Mutating a minibinder against a plasmid stabilization protein

The target was a plasmid stabilization protein from Phyllobacteriaceae.

Target sequence: MLVVTPRAARDLDDIHSYIAHDDPSAANDVMRRLVKALKMIAERPAIGRQGATGARRHEWSVPGLPYLIPYRVEAERVIILRVFHTARLRPLDWS

Starting binder: DFMDEYSEKKGLQLIPNEDPEKGPGMLIIYKNGKTKVIYADDPRMEPFMLFLKNPKKYKEKFKEAVDELAKEQ

Modelled complex:
Amino acid sequence: MLVVTPRAARDLDDIHSYIAHDDPSAANDVMRRLVKALKMIAERPAIGRQGATGARRHEWSVPGLPYLIPYRVEAERVIILRVFHTARLRPLDWS
Amino acid sequence: DFMDEYSEKKGLQLIPNEDPEKGPGMLIIYKNGKTKVIYADDPRMEPFMLFLKNPKKYKEKFKEAVDELAKEQ
């Protein structure tokens, strides 16, 4: 089952609001593509790289978009932790 | 997945959410990409909680709840 944290939900809203200020249609398109990526992660949780901060934490770089999605895999759930804009990450966040 | 198919047909994306303090919730993404989160203290959350526990029994209550949310678009 796919689950988002309150922080991941806020990240999604912030992304939409930021883009929609200048281009509402682009904001909607990015949101649709991000949601599609979340659902793909839930179906195939092994696709993401294992992160440096824990054995059960993974990361997925969204193809074609500047976003990184850290998530955690539990027995019956995939939990989306954040949705980061990669241009806002420092080099150490990308390792 | 019936939940995704029906909600997407109505222009919505529905993603379960859990808050350590507020408990079970639902992230609602509208057609224009705006979001809302509802929790167990919102009466609109009950059909979704029932559906997640027993989808076959509560399929019609789920459809009704989605239809009502879709009116907010």

Every structure and binding effect described here was computed from a model's assessment of the predicted interface, and none was measured.

The first candidate changed the binder from D to E at position 4, in its first helix, and Q to N at position 13, in its first strand. D4 had formed a salt bridge with target K39, while Q13 had hydrogen-bonded to that lysine and rested against target V35. The pair was superior by the score and became the baseline. Both new residues kept those interactions, so the contacts did not explain the gain.

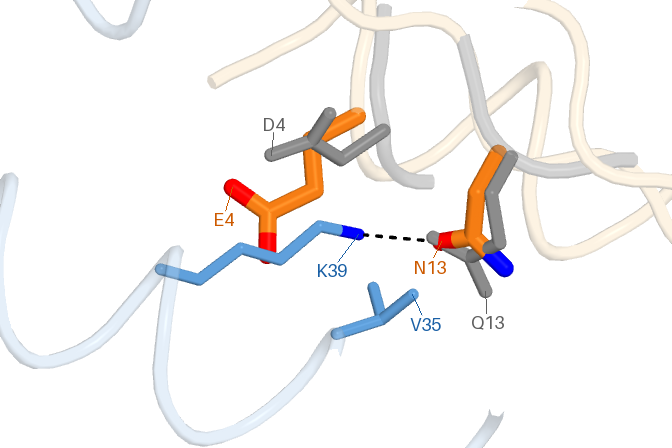
D to E at position 4 and Q to N at position 13 near target V35 and K39, with old side chains gray, new ones orange and target residues blue. Dashes in these pictures mark polar contacts in a single prediction; the text goes by what most predictions agree on, which may be fewer bonds.

Next came E to G at position 8 and N to R at position 13. Both original residues had engaged target K39, E8 through a salt bridge. This was a far poorer predicted binder, with no reliable placement on the target. Removing an acid and adding a positive charge beside a lysine probably made an unfavorable combination.

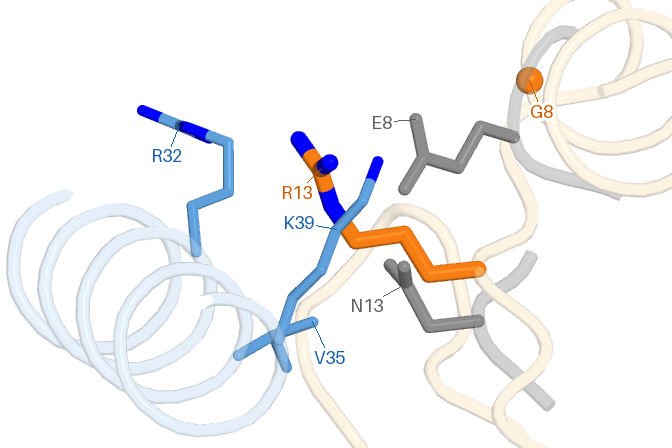
N to R at position 13 and E to G at position 8, with target R32, V35 and K39.

Another candidate combined E to D at position 8, shortening that same partner of target K39, with D to L at position 19, a loop residue lying against target P6. It was greatly inferior by the score. The model could not dock it convincingly, leaving the shorter acid and the hydrophobic loop residue both suspect.

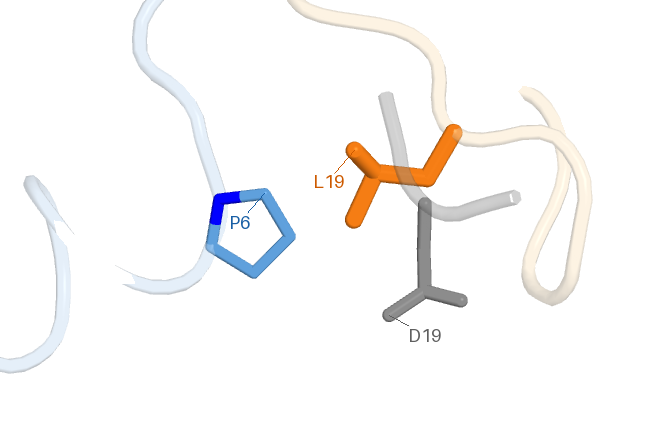
D to L at position 19, beside target P6.

E to F at position 4 was paired with T to S at position 35. E4 had bridged to target K39, and T35, in the binder's third strand, had nestled against target D13 and hydrogen-bonded to it. Predicted binding fell sharply, and no dependable arrangement emerged. The bulky ring or the missing threonine methyl could have been responsible.

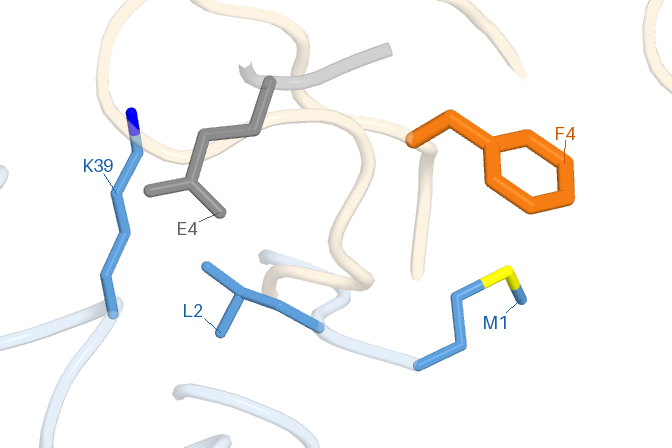
E to F at position 4, overlaid on the earlier design's pose, with target M1, L2 and K39.

T to S at position 35, the partner of target D13, returned alongside A to L at position 70, a third-helix site without lasting target contact. The result was a much poorer predicted binder. S35 only grazed target D13, and L70 stayed off the interface. Threonine's methyl may have helped orient its hydroxyl, although leucine could also have disturbed the binder itself.

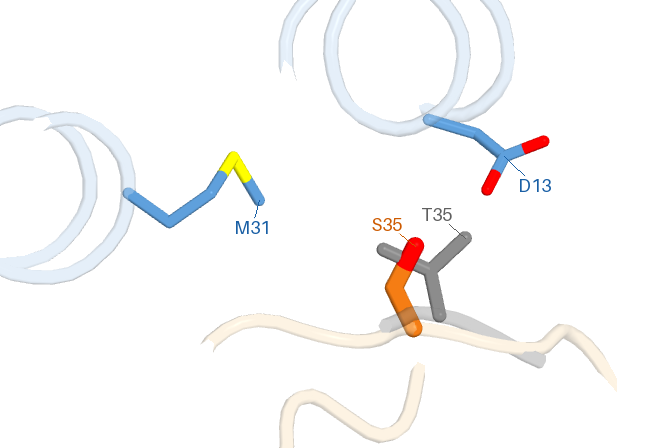
T to S at position 35, with target D13 and M31.

The following candidate carried N to I at position 13 and I to F at position 29. N13 had contacted target V35 and K39, while I29, in the second strand, had just brushed target M31 and V35. By the score, it was far inferior. I13 lay against target R32 and V35 without the bond to K39, and F29 met target M31. Binder I15 gained target V35 but lost L2, and binder L27 and N32 lost target V4 and H16, respectively. The added hydrophobic bulk may have upset the wider fit.

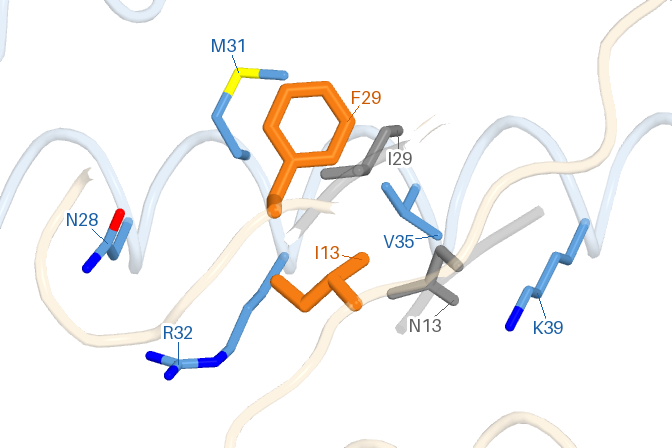
N to I at position 13 and I to F at position 29, with target N28, M31, R32, V35 and K39.

E to K at position 4 reversed a charge facing target K39, while K to V at position 31 altered a loop residue with a backbone hydrogen bond to target N28. A far poorer predicted binder resulted, and its position was uncertain. Repulsion between lysines was one plausible cause, and valine's restricted backbone preferences another.

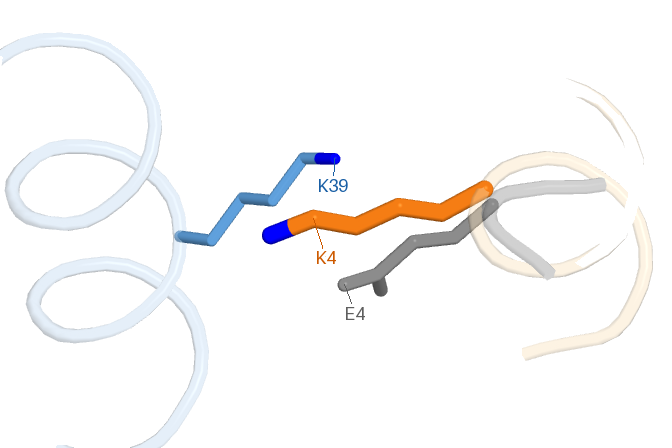
E to K at position 4, overlaid on the earlier design's pose, with target K39.

Two first-strand mutations followed, I to V at position 15 and E to A at position 18. I15 had covered target L2, V3 and V4, and E18 had paired with target R77. The candidate proved greatly inferior by the score and lacked a trustworthy binding mode. Trimming both side chains probably sacrificed hydrophobic contact and charge attraction together.

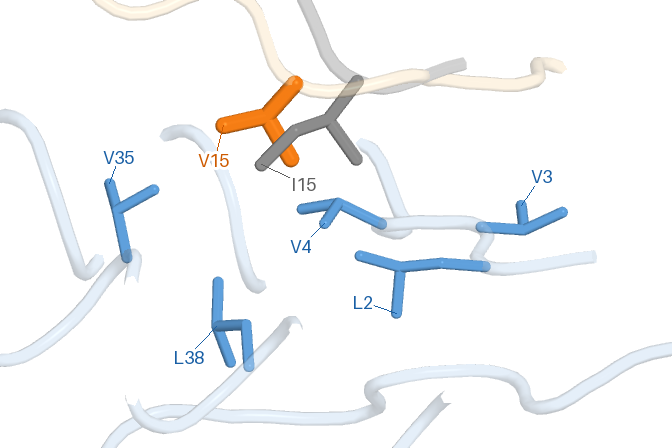
I to V at position 15, with target L2, V3, V4, V35 and L38.

P to D at position 16 came with K to L at position 34. P16 had shared a backbone hydrogen bond with target V4, and K34, in the third strand, had leaned on target H16. Predicted binding was much poorer, with no clear docking position. Proline may have held the strand in a useful shape, but its role was not isolated.

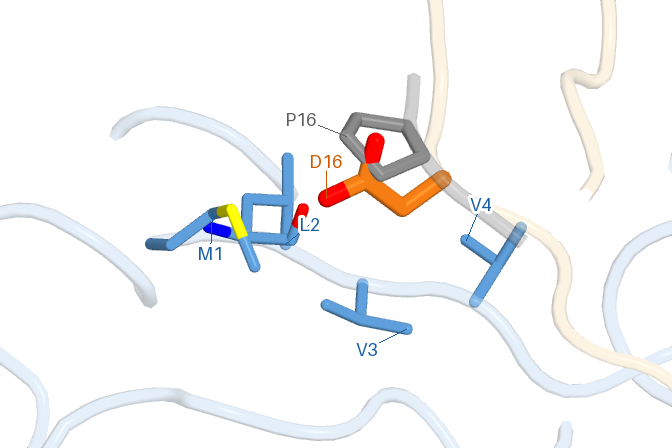
P to D at position 16, overlaid on the earlier design's pose, with target M1, L2, V3 and V4.

Another pairing was P to A at position 16, the backbone partner of target V4, and L to K at position 27, a second-strand residue against target V4 and A9. This was far inferior by the score, and the modelled complex was unreliable. Besides the loss of proline's rigidity, a charge on that hydrophobic patch was probably costly.

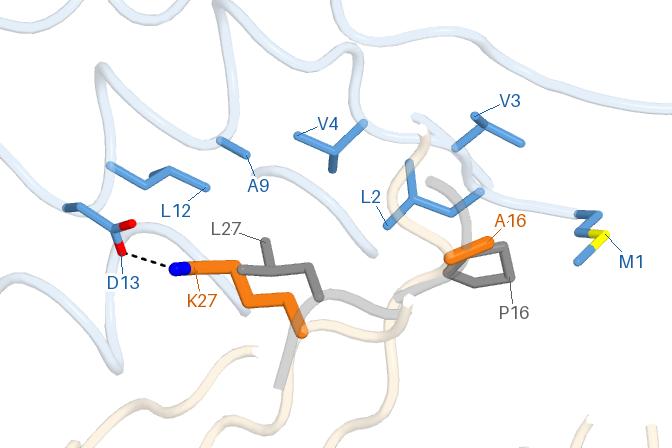
P to A at position 16 and L to K at position 27, with target residues including V4, A9, L12 and D13.

E to D at position 4 shortened a partner of target K39, and I to M at position 29 replaced a residue skimming target M31 and V35. The score was essentially unchanged, and the baseline stayed. D4 kept the salt bridge, M29 settled against both hydrophobic residues, and binder I15 reached target V35. However, binder N17 left target V4 and binder T35 left target D13, so gains and losses may have cancelled.

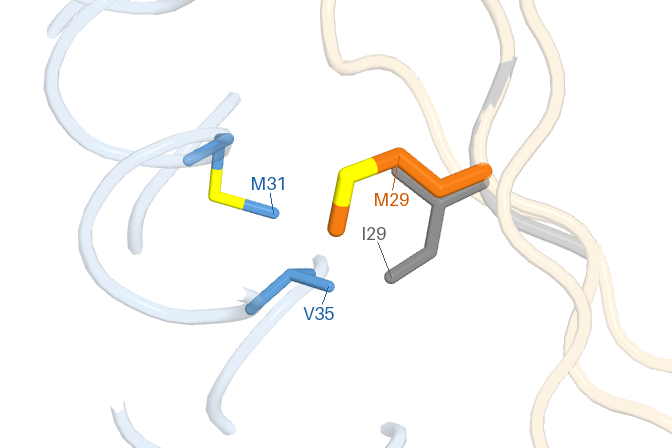
I to M at position 29, with target M31 and V35.

The next candidate used N to D at position 13, which had touched target V35 and K39, and I to V at position 29, loosely beside target M31 and V35. It was a poorer predicted binder. D13 of the binder bridged to target K39 and V29 met target V35, but the binder shifted. Its E8 lost the salt bridge to target K39, and its I15 moved from target L2 to K39. The new charge pair may have come at the expense of existing interactions.

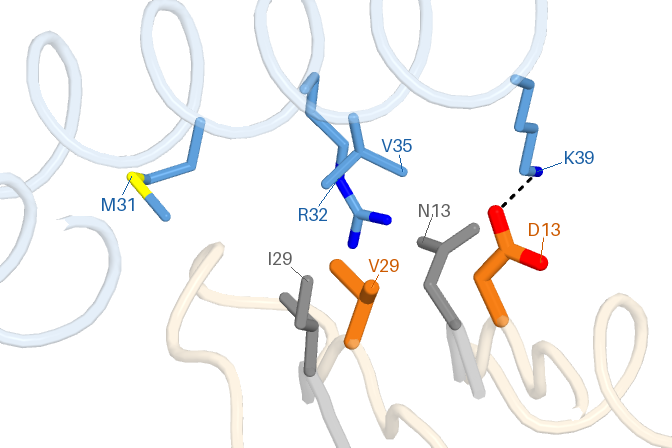
N to D at position 13 and I to V at position 29, with target M31, R32, V35 and K39.

L to A at position 27 shrank the side chain on target V4 and A9, while L to M at position 52 changed a second-helix residue with no persistent target contact. The score marked this as far inferior, and no convincing complex formed in the model. Alanine probably left a hydrophobic gap, though the helix mutation might have contributed.

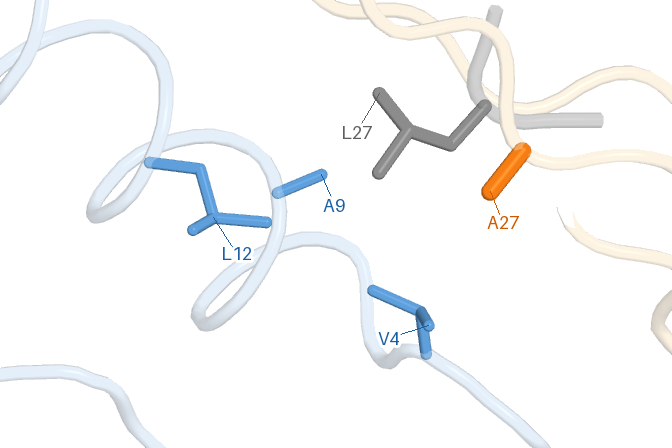
L to A at position 27, with target V4, A9 and L12.

N to K at position 32 and K to M at position 34 both concerned target H16, which N32 had bonded through the backbone and K34 had lain against. Predicted binding was about level, so neither mutation was kept. Both contacts survived, and binder I29 drew closer to target V35. A backbone bond and a long, flexible side chain apparently sufficed here.

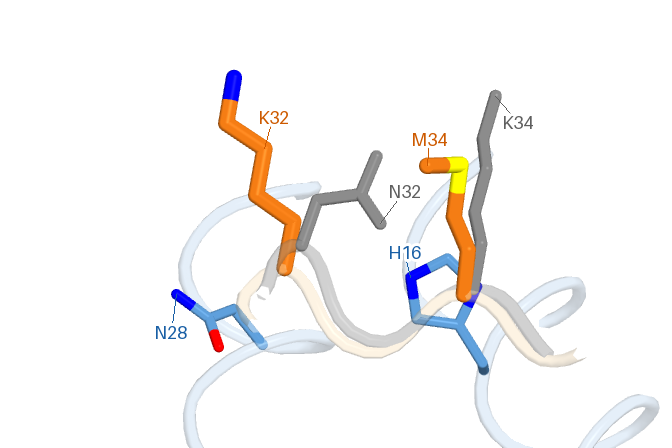
N to K at position 32 and K to M at position 34, with target H16 and N28.

D to S at position 19, against target P6, was then combined with I to M at position 29, on the fringe of target M31 and V35. This candidate was inferior by the score. M29 again engaged both residues, and binder K34 gained a backbone bond to target H16, but S19 hardly reached target P6 and binder T35 stopped resting on target D13. Since M29 had appeared in a neutral pair, serine seemed the likelier culprit.

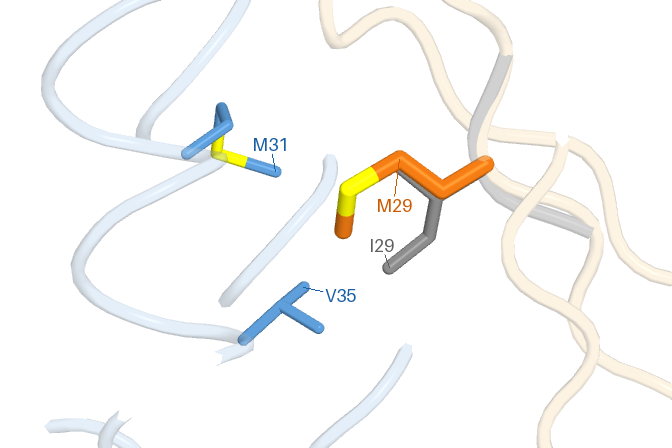
I to M at position 29, beside target M31 and V35.

E to F at position 18 replaced the salt-bridge partner of target R77, and K to L at position 34 replaced the residue on target H16. The model predicted a far poorer binder and could not place it with confidence. Both candidates lacking E18 had fared badly, hinting that the acid mattered, but so had both carrying L34.

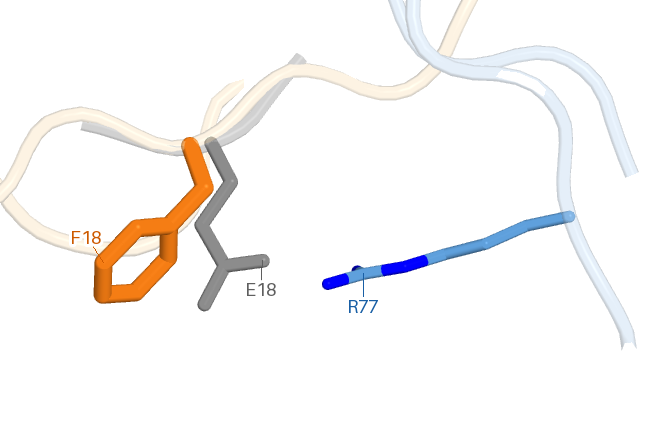
E to F at position 18, with target R77.

E to N at position 4 neutralized a partner of target K39, while N to Q at position 32 lengthened the loop residue bonded to target H16. This better predicted binder became the baseline. Q32 retained the backbone bond, and N4 made only glancing contact with target K39. The contacts offered no reason for the improvement, but suggested that this salt bridge was dispensable.

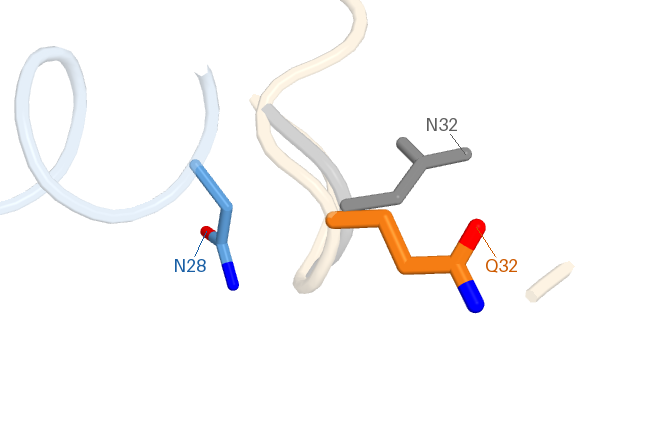
N to Q at position 32, with target N28.

From there came N to V at position 17, a first-strand residue against target V4, and K to E at position 61, a third-helix site without sustained target contact. The candidate was superior by the score and was kept. V17 lay on target P6, binder E18 gained a backbone hydrogen bond with target V4, and binder I29 settled onto target M31. Valine favors strands and may have improved the pairing, although E61, still off the interface, could have helped indirectly.

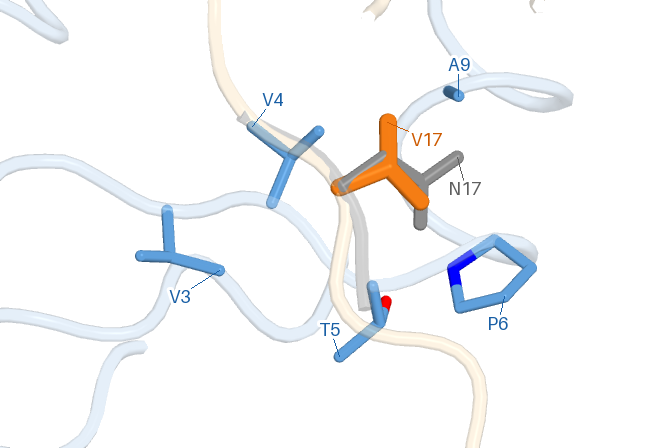
N to V at position 17, with target V3, V4, T5, P6 and A9.

That candidate was the best overall and a far better predicted binder than the start, with a confidently modelled interface. It carried N4, N13, V17, Q32 and E61.

Final binder: DFMNEYSEKKGLNLIPVEDPEKGPGMLIIYKQGKTKVIYADDPRMEPFMLFLKNPKKYKEEFKEAVDELAKEQ

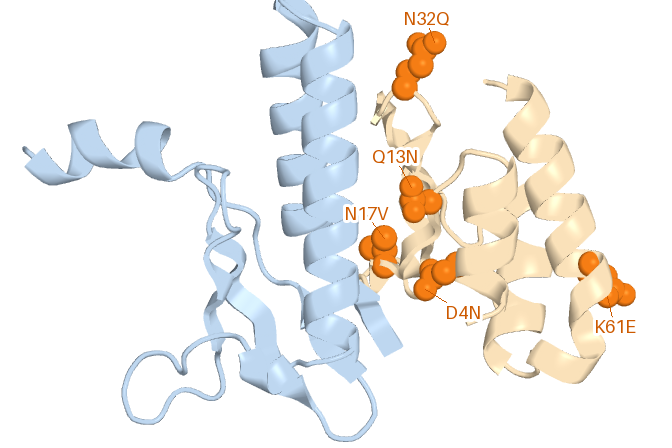
The final complex, with the target pale blue, the binder pale orange and side chains differing from the start as orange spheres.

Mutations always came in pairs, so individual preferences remain inferences. The predictions favor a binder strand paired with target V4 through the backbones of P16 and E18. Around it, they favor hydrophobic side chains: binder I15 on target L2 and V4, V17 on target P6, L27 on target V4 and A9, and isoleucine or methionine at position 29 on target M31.

The favored polar contacts are glutamates at binder positions 8 and 18 for target K39 and R77, a small neutral amide at 13 for target K39, and threonine at 35 for target D13, with binder D19 kept beside target P6. Binder positions 31 and 32 supply backbone bonds to target N28 and H16, and 34 suits lysine or methionine against that histidine. The predictions argue against positive charges near target K39, shrinking or charging binder L27, replacing P16, and aromatic rings at binder positions 4, 18 and 29.